# Nanobody replacements against a MarR family regulator

The target is a MarR family winged helix-turn-helix transcriptional regulator from Roseomonas.

Target sequence: MRDLNRAIQRHLQARLQPHGVAPGAWYFLRVLWEEDGITQRDLARRVGMMEPTAVIALRGIEAQGWIHRVRSETDKRKVHIFLTAAGRDLREVLVPEAHEVNALATRNLSEDEARMLRALLRRARANFPAGD

Starting nanobody binder, numbered sequentially: EVQLVESGGGLVQPGGSLRLSCAASGYSVSSDENGWYRQAPGKGREFVAAIGWDGMTYYADSVKGRFTISRDNSKNTVYLQMNSLRAEDTAVYYCAAYIRREKARRYWGQGTQVTVSS

All structures and binding outcomes here are computed predictions, not measurements.

## Round 1

Q: Does p.Glu33Arg help or hurt predicted binding?

A: It hurts badly. In CDR1, binder Glu33 lies against target Met49, Met50 and Thr53, hydrogen-bonding to Thr53 and the Met50 backbone. Arginine yields no reliable pose, probably because it is longer and cannot accept those bonds.

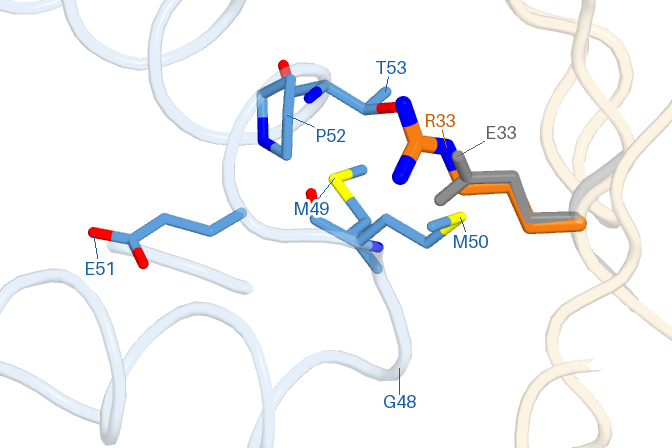
p.Glu33Arg overlaid on the earlier pose near target Met49, Met50 and Thr53, with the old side chain gray, the new orange and target residues blue. Here and below, any dashes link polar atoms that lie close in one sampled model; the discussion ignores those that don't recur across predictions.

## Round 2

Q: How is p.Tyr98His expected to bind relative to the best design so far?

A: Likely far worse. Binder Tyr98, in CDR3, covers target Gly48, Met49 and Met50. With histidine, the binder cannot be placed confidently. A smaller, more polar ring may suit this largely nonpolar patch poorly.

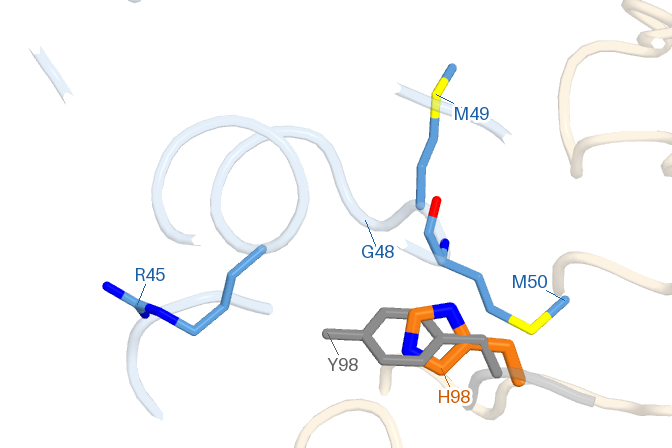
p.Tyr98His with target Arg45, Gly48, Met49 and Met50.

## Round 3

Q: True or false: p.Glu33Thr would cost the binder some predicted binding.

A: True, and the loss is large. Again no dependable pose emerges. Threonine can hydrogen-bond but is uncharged and probably too short to reach target Met50 and Thr53 as glutamate does.

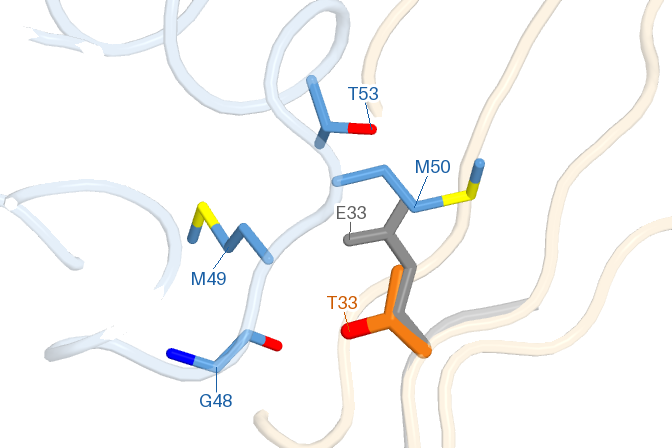
p.Glu33Thr overlaid on the earlier pose near target Met49, Met50 and Thr53.

## Round 4

Q: Should p.Gly52Trp/p.Arg106Ser be avoided?

A: No, it boosts predicted binding, and both replacements are kept. In CDR2, binder Gly52 has no stable contact, whereas tryptophan nestles against target Tyr27, Val47 and Met49 and hydrogen-bonds to the Gly48 backbone. Neighboring binder Trp53 loses its bond to the target Val47 backbone but gains contact with Gln9. In CDR3, Ser106 touches target Met50 as arginine did. Filling a hydrophobic site plausibly helps, though neither replacement is tested alone.

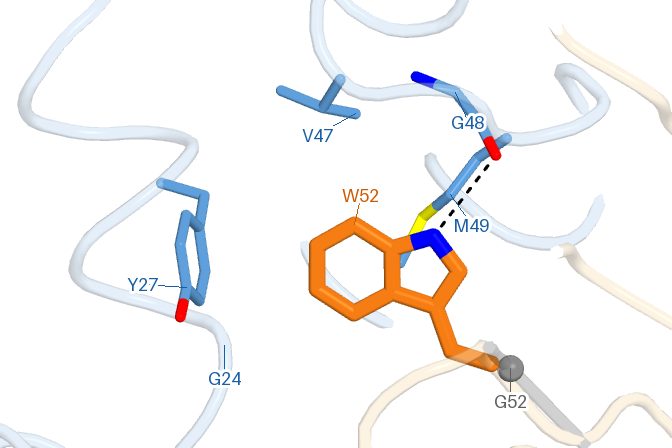
p.Gly52Trp with target Tyr27, Val47, Gly48 and Met49.

## Round 5

Q: Is p.Asp54Asn predicted to help or hurt?

A: It helps, and is carried forward. Binder Asp54, in CDR2, grazes target Gly24 and Tyr27, while asparagine grazes only Tyr27. These contacts do not explain the gain, though shedding a charge beside a nonpolar site could contribute.

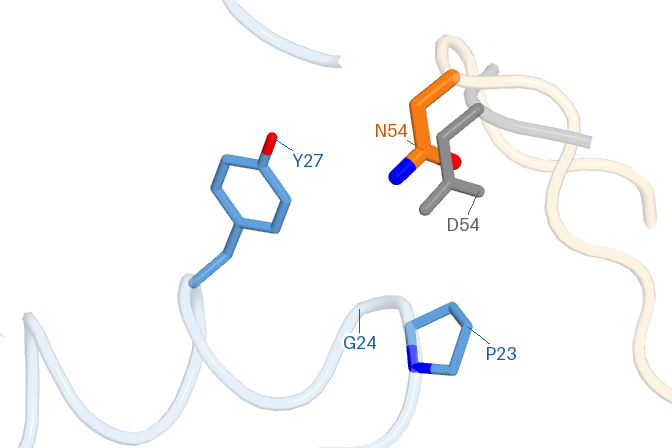
p.Asp54Asn with target Pro23, Gly24 and Tyr27.

## Round 6

Q: What is the expected binding of p.Met56Ala against the best design so far?

A: Likely comparable, so it is not adopted. Binder Met56, in CDR2, rests on target Pro23, while alanine only brushes Pro23 and Gly24. Binder Trp52 also loses a hydrogen bond to the target Val47 backbone. Methionine's length appears dispensable.

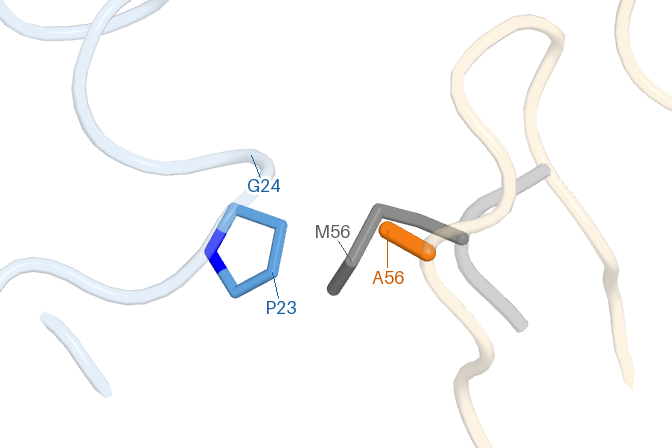
p.Met56Ala with target Pro23 and Gly24.

## Round 7

Q: True or false: p.Met56Ile/p.Glu102Phe would weaken predicted binding.

A: False; it gains binding in the model, and both replacements stay. Binder Ile56 maintains the nonpolar contact with target Pro23, and CDR3 position 102 has no lasting contact before or after. Elsewhere, binder Trp52 reaches target Phe28 and binder Asp32 meets target Gly48, although binder Arg105 approaches the like-charged target Arg45. The benefit may be indirect and cannot be assigned to either replacement.

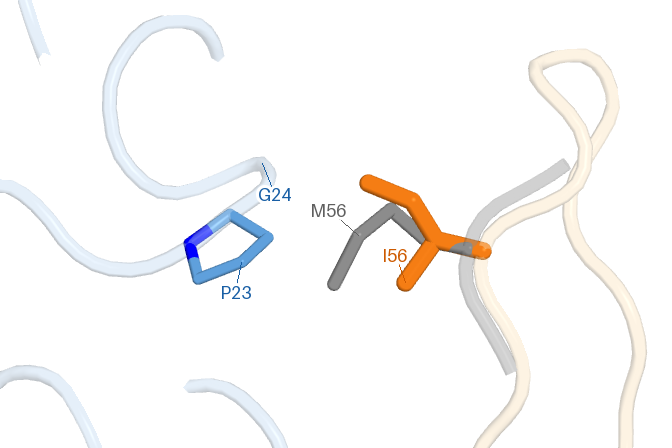
p.Met56Ile with target Pro23 and Gly24.

## Round 8

Q: Should p.Trp52Ser/p.Ile99Leu be avoided?

A: Yes, predicted binding drops sharply. Binder Trp52 now contacts target Gly24, Tyr27, Phe28, Val47 and Met49, and bonds to the Val47 and Gly48 backbone. Serine merely skims Met49. CDR3 position 99 makes no consistent contact with either side chain, so the vacated tryptophan site is the likelier cause.

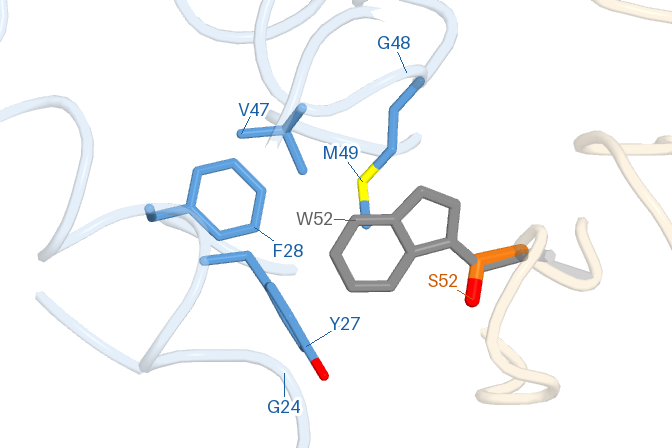
p.Trp52Ser with target Tyr27, Phe28, Val47 and Met49.

## Round 9

Q: Does p.Asp32Val/p.Trp52Met help or hurt in the model?

A: It hurts greatly. Valine in CDR1 gives up binder Asp32's contact with target Gly48. Binder Met52 retains only target Met49 and makes neither backbone bond. Hydrophobicity alone seems insufficient here, although valine may share the blame.

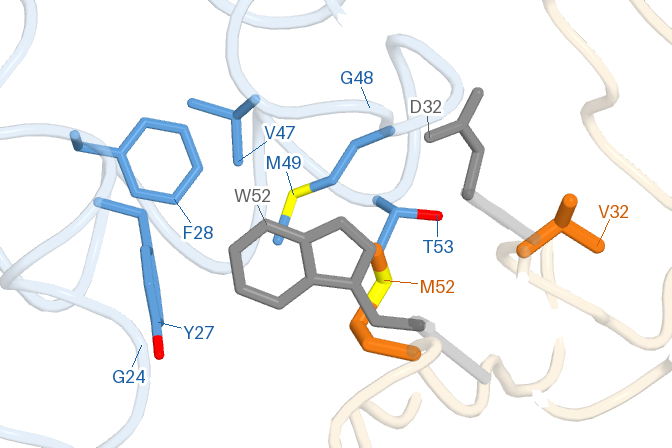
p.Asp32Val/p.Trp52Met with target Tyr27, Val47, Gly48 and Met49.

## Round 10

Q: How should p.Ile56Trp/p.Ser106Met compare with the best design so far in predicted binding?

A: Likely much weaker. Binder Trp56 still meets target Pro23, and Met106 presses on target Met50, which serine by now hardly reaches. However, binder Tyr37, Trp52 and Trp108 lose contact with target Pro52, Phe28 and Met50, respectively. Added bulk at either position may displace better packing.

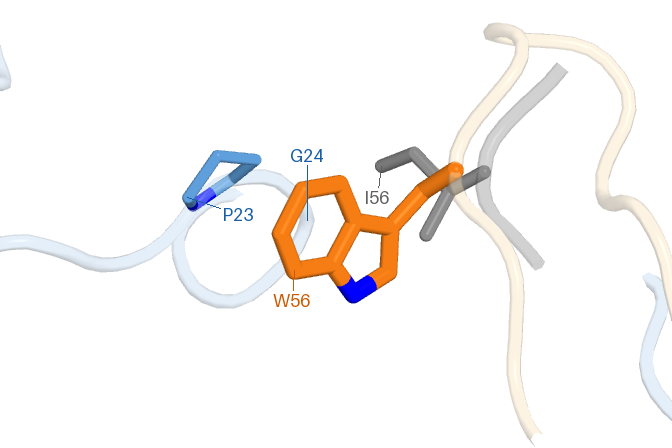
p.Ile56Trp with target Pro23 and Gly24.

## Round 11

Q: True or false: p.Glu33Leu/p.Trp52Gln would sacrifice predicted binding.

A: True, a great deal is lost, and no credible pose remains. Leucine cannot reproduce binder Glu33's hydrogen bonds to target Met50 and Thr53. Glutamine lacks the broad ring that binder Trp52 sets against target Tyr27 and Phe28. Either change might suffice.

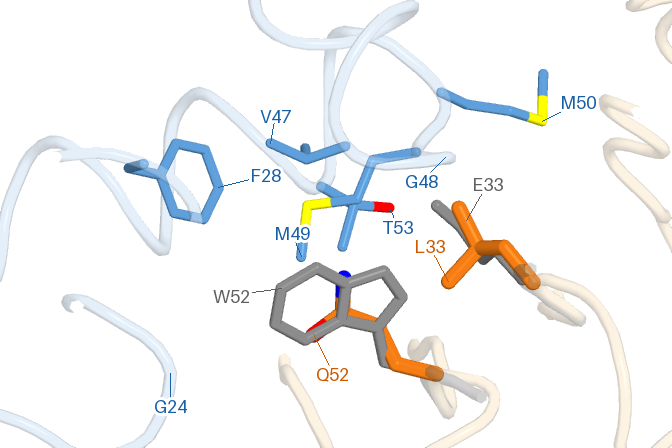
p.Glu33Leu/p.Trp52Gln overlaid on the earlier pose near target Phe28, Val47, Met50 and Thr53.

## Round 12

Q: Is p.Tyr98Gly one to avoid?

A: Yes, predicted binding falls. Binder Tyr98 spans target Arg45, Gly48, Met49 and Met50, while glycine scarcely reaches Met50. Nearby, binder Arg100 loses its bond to the target Arg46 backbone. Tyrosine's broad surface appears important, but the contacts leave unexplained why histidine costs more in the earlier design.

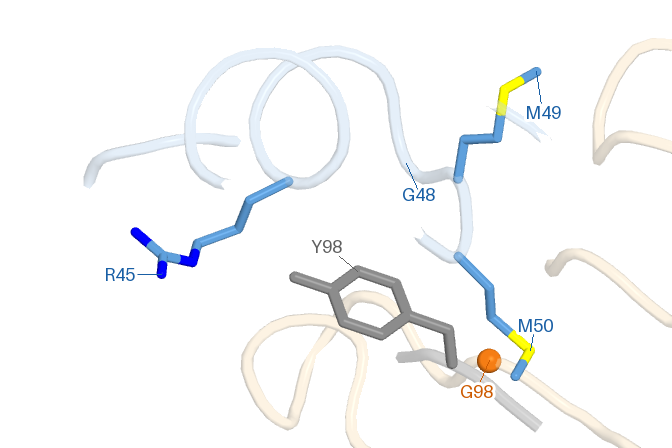
p.Tyr98Gly with target Arg45, Gly48, Met49 and Met50.

## Round 13

Q: Would p.Ala50Leu/p.Tyr59Trp help or hurt predicted binding?

A: It hurts severely. In CDR2, binder Ala50 sits against target Thr53, and binder Tyr59 lightly touches target Ile56. Enlarging both leaves no trustworthy pose. Leucine may crowd the Thr53 contact, but the two effects cannot be separated.

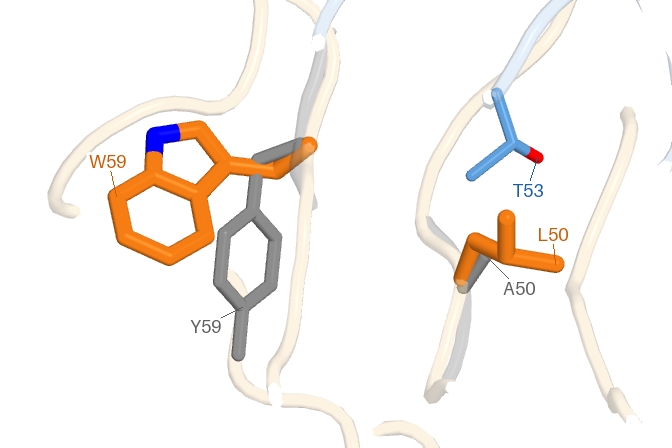
p.Ala50Leu/p.Tyr59Trp overlaid on the earlier pose near target Thr53.

## Round 14

Q: What binding is expected of p.Trp52Leu/p.Arg100Ile relative to the best design so far?

A: Likely heavily impaired. Of tryptophan's partners, binder Leu52 keeps only target Met49. In CDR3, Ile100 keeps target Gly48 and adds Asp132, but forfeits arginine's bond to the Arg46 backbone. As with methionine, an aliphatic side chain seems a poor substitute for the indole ring, though isoleucine could also contribute.

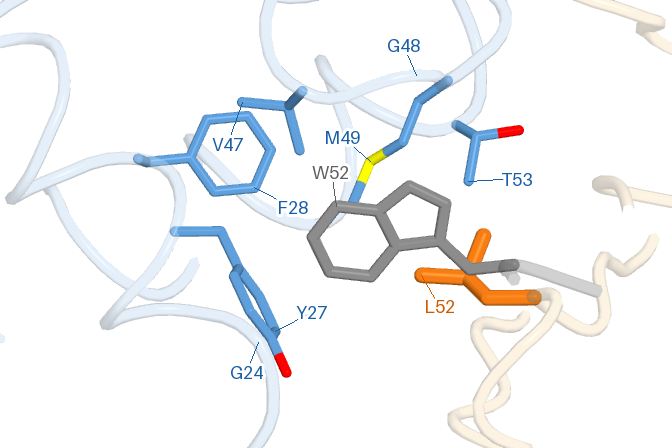
p.Trp52Leu with target Tyr27, Phe28, Val47 and Met49.

## Round 15

Q: True or false: p.Trp52Asp/p.Tyr58His would give up some predicted binding.

A: True, by a wide margin. Binder Asp52 trades all of tryptophan's contacts for a hydrogen bond to target Tyr27. In CDR2, His58 preserves tyrosine's contacts with target Thr53, Ile56 and Ala57 but loses Met49. Both changes put more polar groups by nonpolar surface, which probably outweighs the new bond.

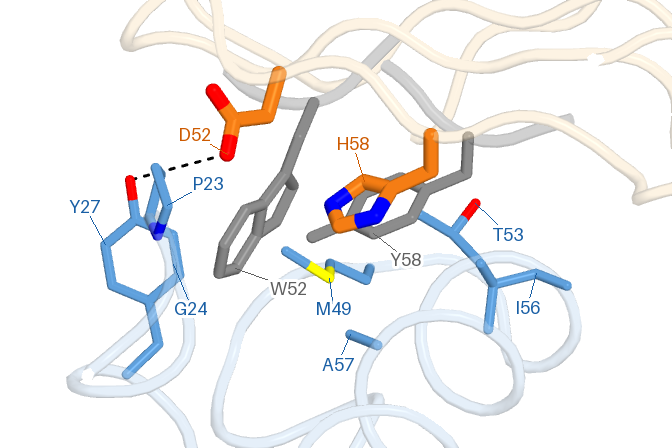
p.Trp52Asp/p.Tyr58His with target Tyr27, Met49, Thr53 and Ile56.

## Round 16

Q: Should p.Ile56Leu/p.Tyr58Phe be avoided?

A: Not necessarily; it is predicted to be neutral and is not kept. Binder Leu56 still rests on target Pro23. Binder Phe58 holds target Met49, Thr53 and Ala57 but loses target Ile56, while binder Trp52 slips from target Gly24 and Phe28. The ring at binder position 58 seems to matter more than its hydroxyl.

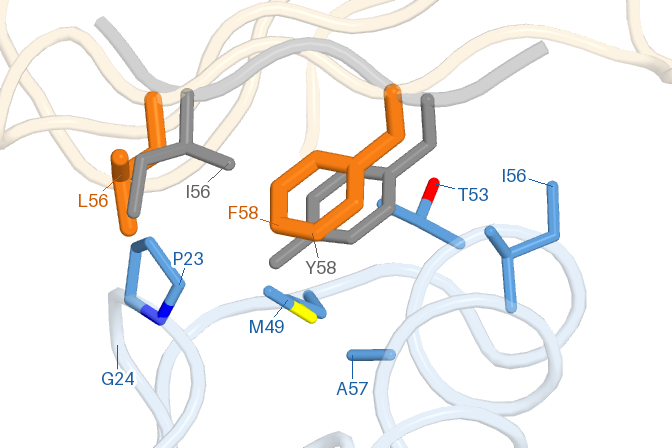
p.Ile56Leu/p.Tyr58Phe with target Pro23, Met49, Thr53 and Ala57.

## Round 17

Q: Does p.Ser30Asp/p.Arg100Pro help or hurt predicted binding?

A: Neither, so it is left out. In CDR1, binder Ser30 only brushes target Arg2, whereas aspartate forms salt bridges with Arg2 and Arg6. Binder Pro100 abandons target Arg46 and Gly48 and just grazes Gly131. Gain and loss may cancel, or both may be minor.

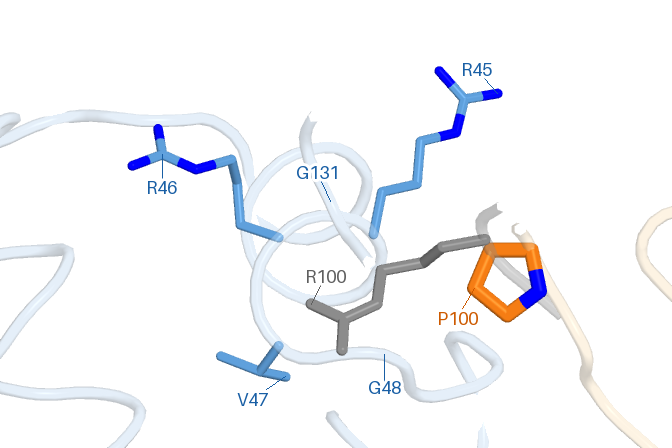
p.Arg100Pro with target Arg46, Gly48 and Gly131.

## What this target wants

The best design overall comes from round 7 and carries p.Gly52Trp/p.Asp54Asn/p.Met56Ile/p.Glu102Phe/p.Arg106Ser. It is predicted to bind far better than the start, with a confidently modelled interface.

Final sequence: EVQLVESGGGLVQPGGSLRLSCAASGYSVSSDENGWYRQAPGKGREFVAAIWWNGITYYADSVKGRFTISRDNSKNTVYLQMNSLRAEDTAVYYCAAYIRRFKARSYWGQGTQVTVSS

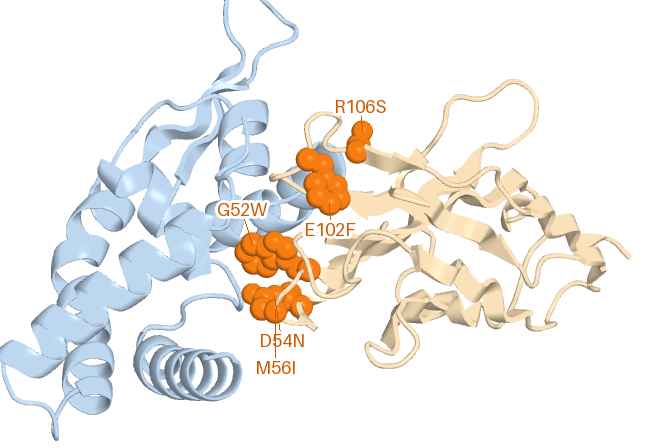
The final complex, with the target pale blue, the binder pale orange and side chains differing from the start as orange spheres.

The predictions favor three binder anchors around the target's Gly48–Met50 loop. Glu33 offers a long hydrogen-bond acceptor to target Thr53 and the Met50 backbone. Trp52 combines broad aromatic packing against target Tyr27, Phe28, Val47 and Met49 with backbone hydrogen bonding. Tyr98 covers the loop with a large ring. Binder framework residues Tyr37, Phe47 and Trp108, never varied, add packing around target Met50 and Pro52.

Around these anchors, the model prefers neutral asparagine to aspartate at binder position 54. It accepts a small or medium nonpolar side chain at 56 and tyrosine or phenylalanine at 58. It disfavors every tested departure from the three anchors. Paired replacements also suggest avoiding extra bulk at binder positions 50 and 59, or at 56 and 106, without showing which member of each pair is responsible.